Client: The target is an antirestriction protein from Burkholderia.

Target sequence: MIAANSAEQRDINARLVGTAQRSRFLVDLFGTRLSIAGEARVFGCARRLSTDYTGGYWNFYRLPNGSGYLAPEVPPASGKFDVCIAANSYEGSVSADAFGIIVTSYVLNGLVFDLAQRRLDCDVLADKYHALVNYAKQHDERIEILRAID

Starting minibinder: MNREEIFAALKSIAEKHPSFAKIVEENEEYIEETWDEFEEKDLLRALSRAPERFAAEEGLLDEEE

Computed backbone of the complex, before any changes:
Amino acid sequence: MIAANSAEQRDINARLVGTAQRSRFLVDLFGTRLSIAGEARVFGCARRLSTDYTGGYWNFYRLPNGSGYLAPEVPPASGKFDVCIAANSYEGSVSADAFGIIVTSYVLNGLVFDLAQRRLDCDVLADKYHALVNYAKQHDERIEILRAID
Amino acid sequence: MNREEIFAALKSIAEKHPSFAKIVEENEEYIEETWDEFEEKDLLRALSRAPERFAAEEGLLDEEE
Repeated sequence: MIAANSAEQRDINARLVGTAQRSRFLVDLFGTRLSIAGEARVFGCARRLSTDYTGGYWNFYRLPNGSGYLAPEVPPASGKFDVCIAANSYEGSVSADAFGIIVTSYVLNGLVFDLAQRRLDCDVLADKYHALVNYAKQHDERIEILRAID
Repeated sequence: MNREEIFAALKSIAEKHPSFAKIVEENEEYIEETWDEFEEKDLLRALSRAPERFAAEEGLLDEEE
């Protein structure tokens, strides 16, 4: 057994979703009933977490572990999103890629909670959340991401 | 006002894209139950992109047949 088990190929591991596969990606990530609603939650969360977010196109990324995330295509003029999260006192500046991982993580976790409160099955969605967090532990910006979502 | 527009858009998308009607209807049910948890502009943005995505996927399905 190999004791060293972290292989960090961040950009190689995330794969951009093509235009014809974006609807299937949203269904795979959020589930059928939340595929449109989940995307709407991403836009709202992005606005709440960073005043630098002003809209724009989002890329969708599949992960080799079966999870995924959405991330803004274009960063702010400064090159980074300033993120402020009052609930855990996080403040930091991150790339568009890291911002997308943070936002997607919050949306997945929030939707898991929403489904559980409605007594609906949330296991698949919880698995997506945990797999995304596991990917984030290998990310170049893992310190900022993990602090933001803690 | 925007509520009427949003639900009309959902129904129109389902009519135009029958292969995705179940997806749209299930999202409609969730959105209706949780209406107060959304800002209308976020829903409108998500809905503006959905027909384009469904059309692109329909094209892929036609090629496979």

Consultant: All the structures and binding effects here come from computation, not measurement.

Client: How does E57R rank against the starting sequence?

Consultant: Far below it in predicted binding. Binder Glu57, in helix 3, only grazes target Ala20, Ser23 and Arg24, while arginine lies against target Thr32 instead. A positive charge may be unwelcome near Arg24. The start remains the parent sequence, the best so far, on which the next step builds.

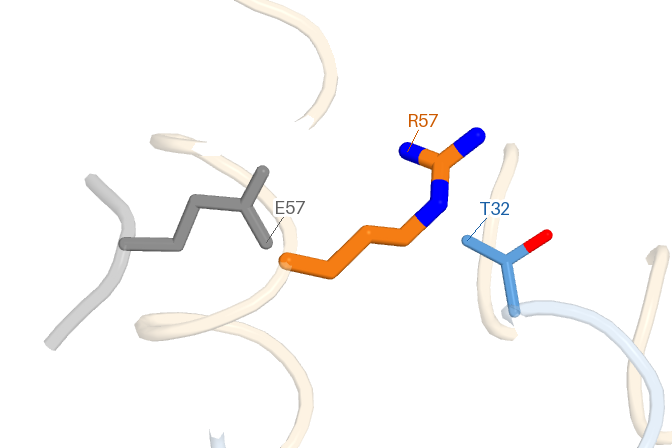
E57R near target Thr32, with the old binder laid onto the new pose, the old side chain gray, the new one orange and target residues blue. In every panel, a dashed line is a polar contact in that particular model; the text counts only contacts that most of the models share.

Client: Does E39M tend to improve or spoil binding?

Consultant: It is predicted to improve it. Binder Glu39, in a loop, forms a salt bridge with target Arg47, which methionine only brushes, so the contacts don't explain the gain. Removing a charge from this acidic stretch of the binder may help. E39M joins the parent sequence.

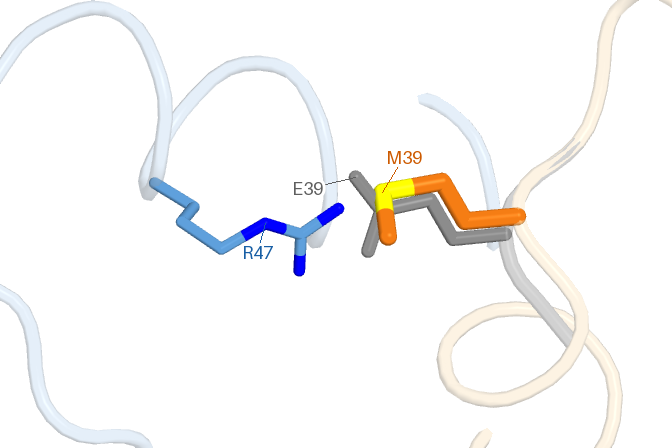
E39M beside target Arg47.

Client: So if I introduce A56H, does binding go down?

Consultant: Yes, predicted binding drops sharply. Binder Ala56, in helix 3, rests on target Ala20, and histidine reaches Thr19 as well. The ring may be too bulky so close to that target loop. Ala56 stays.

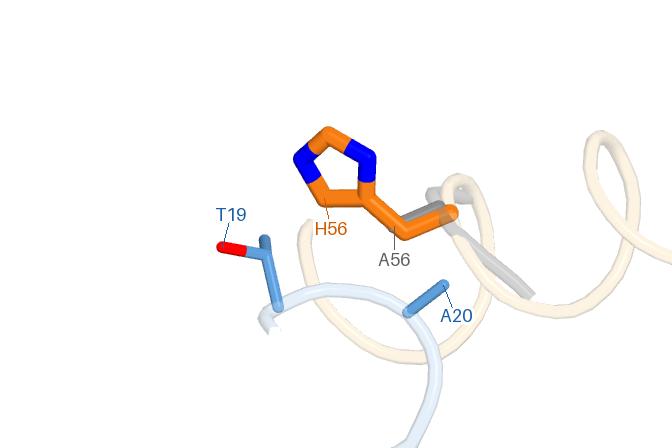
A56H with target Thr19 and Ala20.

Client: Where does R49K rank against the parent sequence?

Consultant: Level with it, as modelled. Binder Arg49, in helix 3, has no consistent partner here. Lysine keeps the charge and skims target Glu39 and Phe43, while binder Arg53 loses its contact with target Leu26. The mutation is not kept.

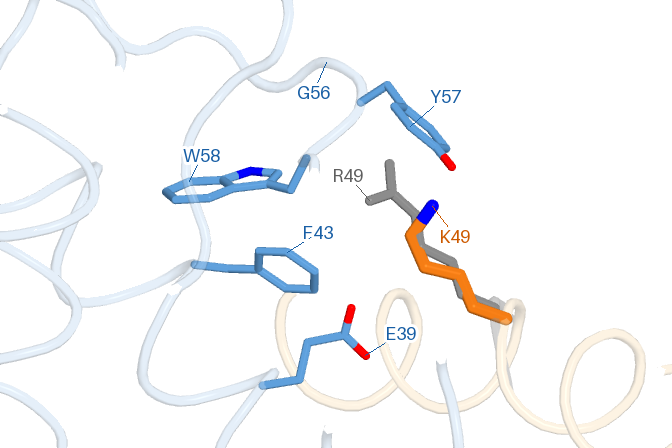
R49K with target Glu39, Phe43, Gly56, Tyr57 and Trp58.

Client: Does K41R help or harm binding?

Consultant: Neither, by prediction. At this helix 3 position, both side chains lie against target Arg47, so the closeness of like charges goes unrelieved. The binder keeps Lys41.

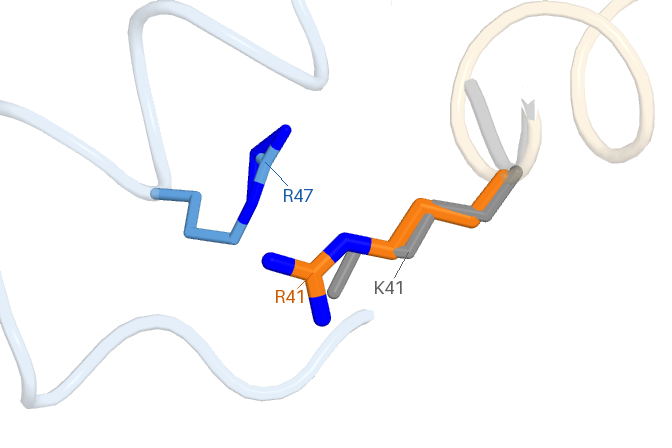
K41R beside target Arg47.

Client: If I make L60I, does binding fall?

Consultant: No, it is expected to hold steady. Both hydrophobic side chains reach from a binder loop to target Ala20, a contact that seems indifferent to their branching. Leu60 stays.

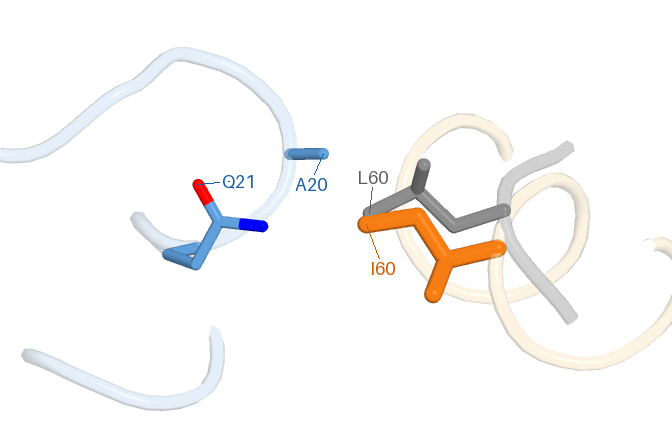
L60I with target Ala20 and Gln21.

Client: How should I rank D42V together with L43N?

Consultant: Far below the parent sequence in predicted binding. In helix 3, binder Asp42 forms a salt bridge with target Arg47 and touches Ala40 and Phe43, while binder Leu43 also meets target Ala40. The variant cannot be placed reliably, so its contacts are unknown. Losing either the charge or the hydrophobic side chain could matter, and neither mutation is kept.

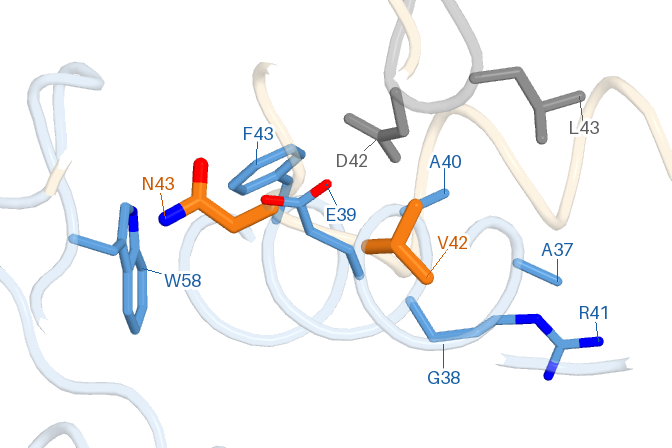
D42V and L43N laid onto the earlier pose, with target residues including Ala40 and Phe43.

Client: Do A8G and P51D together improve or spoil binding?

Consultant: They improve it in the prediction. Neither position, in helices 1 and 3 respectively, has a steady target contact before or after. Elsewhere, binder Ala46, Ala50 and Glu57 gain contacts with target Phe43, Ile36 and Ala20, respectively. Binder Arg53 no longer holds its charge close to target Arg22, and binder Phe54 leaves target Ser23.

Replacing a proline may let helix 3 settle better, but this step cannot separate the two mutations. Both join the parent sequence.

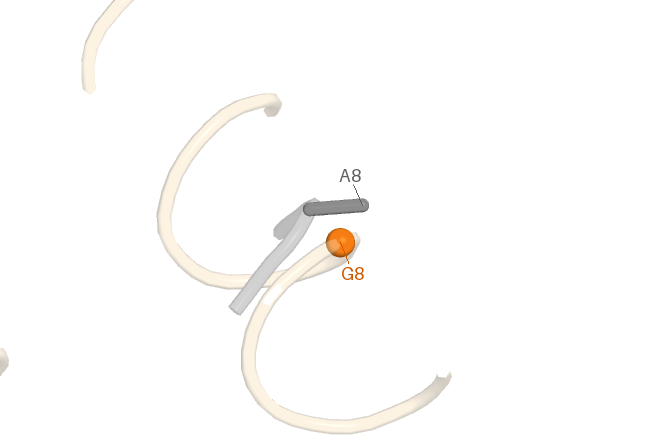
A8G, with no target residue close enough to draw.

Client: Does binding go down with M39F?

Consultant: No, computed binding holds steady. Phenylalanine sits against target Arg47, which methionine hardly reaches, while binder Lys41 loses both its packing and its like-charge encounter with that arginine. These changes may offset each other. Met39 stays.

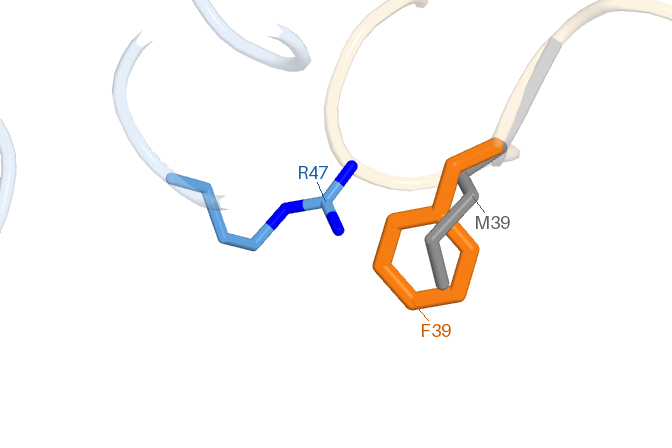
M39F beside target Arg47.

Client: Where does R45E with R49K rank?

Consultant: Level with the parent sequence, by prediction. Binder Arg45, in helix 3, touches target Phe43 and hydrogen-bonds to Tyr53; glutamate keeps only the Phe43 contact. Binder Arg49 by now touches target Phe43 and bonds to the Gly56 backbone, and lysine does both. Binder Leu60 also gains a contact with target Thr19. The Tyr53 bond seems dispensable in this pairing, but neither mutation is carried forward.

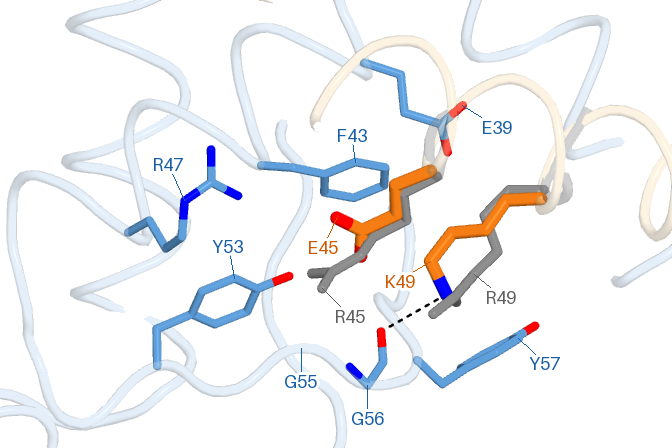
R45E and R49K with target residues including Phe43, Tyr53 and Gly56.

Client: Does D42S with L43M help or hurt?

Consultant: It is predicted to hurt binding badly. Serine loses the aspartate's contacts with target Arg47 and Ala40 and only grazes Phe43, while methionine loses the leucine's light touch on Ala40. The pose shifts, parting binder Ile23 from target Thr32 and binder Glu37 from target Arg41 and Asp114. The Arg47 salt bridge may anchor the pose, though either mutation could contribute. Both are dropped.

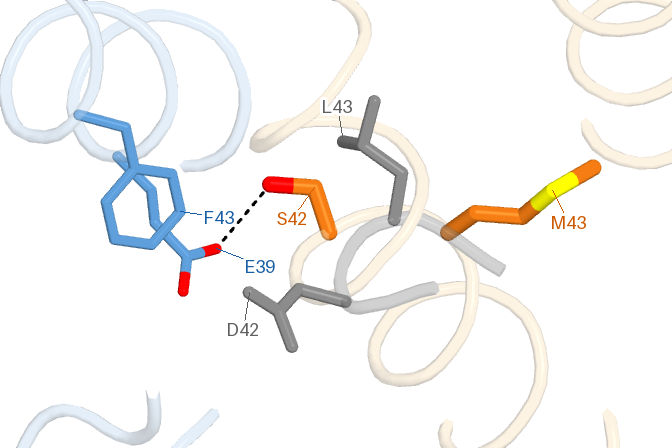
D42S and L43M near target Glu39 and Phe43, with the old binder laid onto the new pose.

Client: So if I introduce E33Q, does binding weaken?

Consultant: No, modelled binding is about the same. Binder Glu33, in helix 2, has a salt bridge with target Arg33 and a backbone hydrogen bond to Arg118. Glutamine merely brushes Arg118, while binder Leu60 picks up target Thr19. That salt bridge apparently adds little. Glu33 stays.

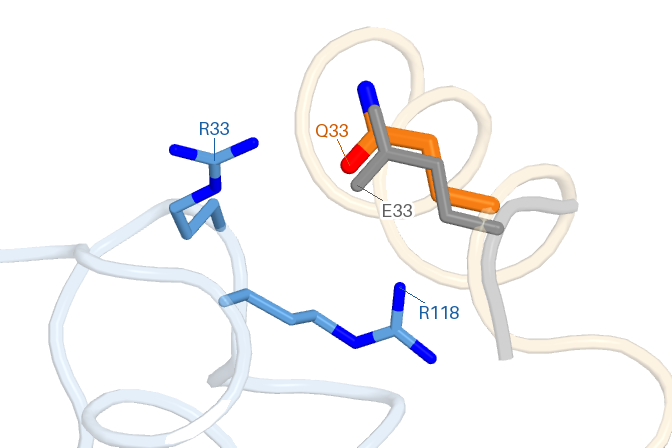
E33Q with target Arg33 and Arg118.

Client: How does F38M with R53S compare with the parent sequence?

Consultant: It ranks below it in predicted binding. Binder Phe38, in a loop, covers target Ala37, Ala40 and Arg41; methionine reaches only Ala37. Binder Arg53, in helix 3, touches target Arg22 and Leu26 and pairs with Glu39; serine just skims Arg22 and Ser23.

Other contacts rearrange: binder Leu43 and Leu47 gain packing, for instance, while binder Ala46 and Arg49 lose target Phe43. The missing ring or the missing salt bridge could be responsible, and neither mutation is kept.

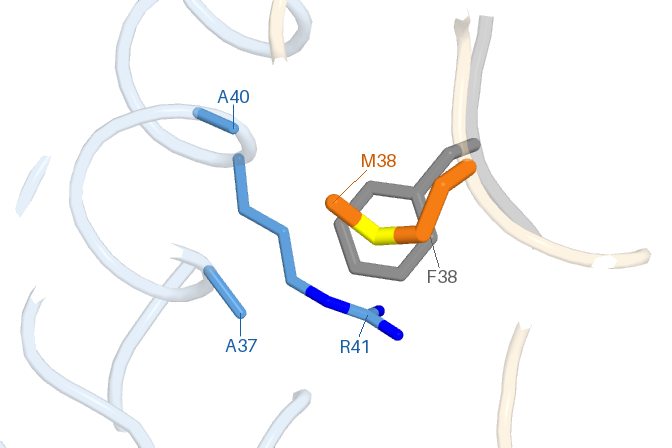
F38M with target Ala37, Ala40 and Arg41.

Client: Do E37K and L43I tend to improve or spoil binding?

Consultant: They seem to do neither in the prediction. Binder Glu37, in helix 2, forms salt bridges with target Arg41 and Arg118 but sits near the like-charged Asp114. Lysine pairs with Asp114 instead, so this mixed patch appears to accept either charge. Isoleucine, like leucine, scarcely meets target Ala40. The parent sequence is unchanged.

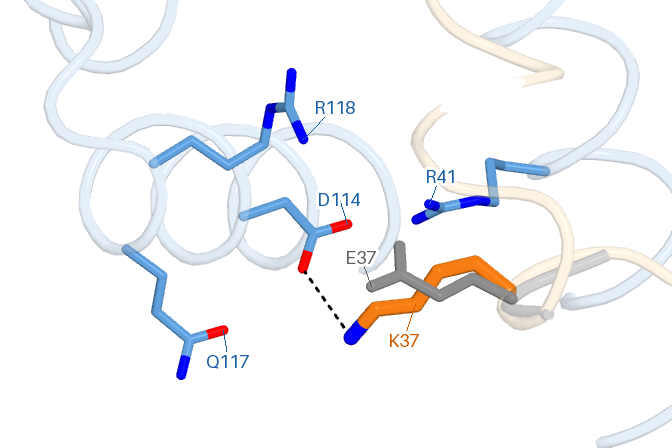
E37K with target Arg41, Asp114, Gln117 and Arg118.

Client: And with E37Y, does binding drop?

Consultant: No, it is expected to hold. Tyrosine gives up both salt bridges and rests against target Asp114. Relief from charge repulsion may balance the loss. The binder keeps Glu37.

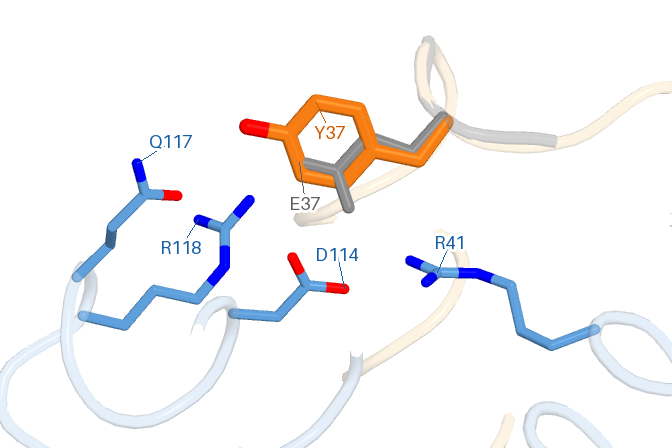
E37Y with target Arg41, Asp114, Gln117 and Arg118.

Client: How should N27D with A56G be ranked?

Consultant: Below the parent sequence, as computed. Binder Asn27, in helix 2, hydrogen-bonds to the target backbone at Thr32, Ser35, Ile36 and Ala37. Aspartate keeps all but the Thr32 bond, plausibly because it lacks the amide's hydrogen donor, and binder Ile23 leaves Thr32 too. Glycine loses the alanine's faint contact with target Thr19 and may loosen helix 3. Either could explain the decline, and both are discarded.

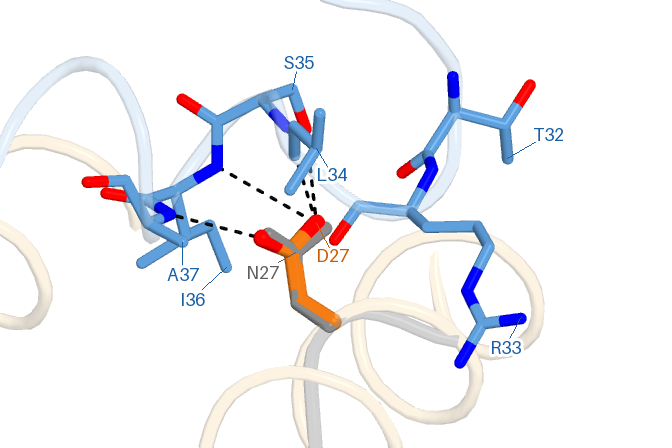
N27D with the target stretch from Thr32 to Ala37.

Client: Does D42L improve or spoil binding?

Consultant: It is predicted to spoil it severely. Binder Asp42 sits on target Ala40 and pairs with Arg47, whereas the leucine variant has no dependable pose. This mutation isolates the position, suggesting that a short, negatively charged side chain matters there. Asp42 stays.

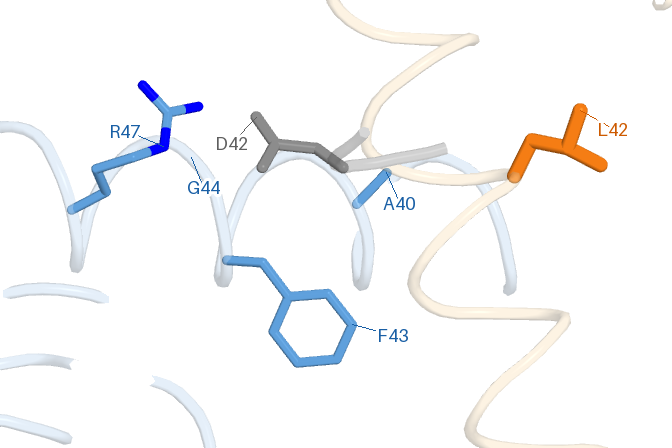
D42L laid onto the earlier pose, with target Ala40, Phe43, Gly44 and Arg47.

Client: Which design is best overall?

Consultant: The one carrying A8G, E39M and P51D. Its predicted binding is far better than the start's, and its interface is modelled with confidence.

Final sequence: MNREEIFGALKSIAEKHPSFAKIVEENEEYIEETWDEFMEKDLLRALSRADERFAAEEGLLDEEE

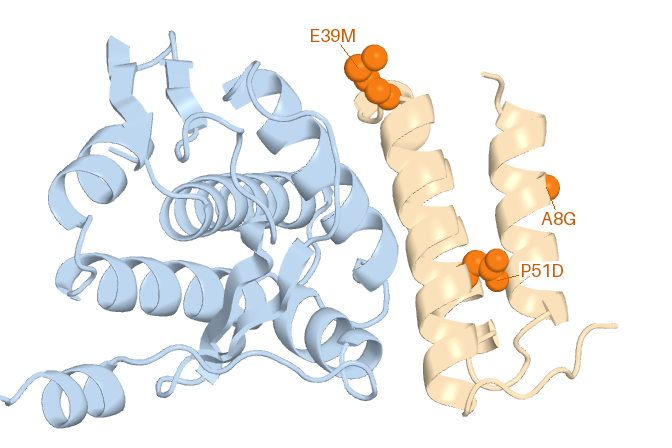
The final complex, with the target pale blue, the binder pale orange and the side chains changed from the start as orange spheres.

Client: So what does this target want from a binder?

Consultant: The predictions favor helices 2 and 3 lying against the target from Thr32 to Arg47. The clearest preference is for binder Asp42 opposite target Arg47, since every variant replacing it fares far worse. With evidence only from paired mutations, they also favor an amide at binder position 27 for the target backbone, an aromatic ring at 38 over target Ala37 and Ala40, and arginine at 53 for target Glu39. Binder Ala46 and Ala50 supply close packing, though no step tests them.

They prefer uncharged methionine or phenylalanine to glutamate at binder position 39, and the Gly8 and Asp51 pair to the original residues. Binder positions 33, 37, 41, 45, 49 and 60 tolerate the mutations tried, without gain. Near target Ala20, they favor the binder's small Ala56 and acidic Glu57, so avoid histidine at the first and arginine at the second.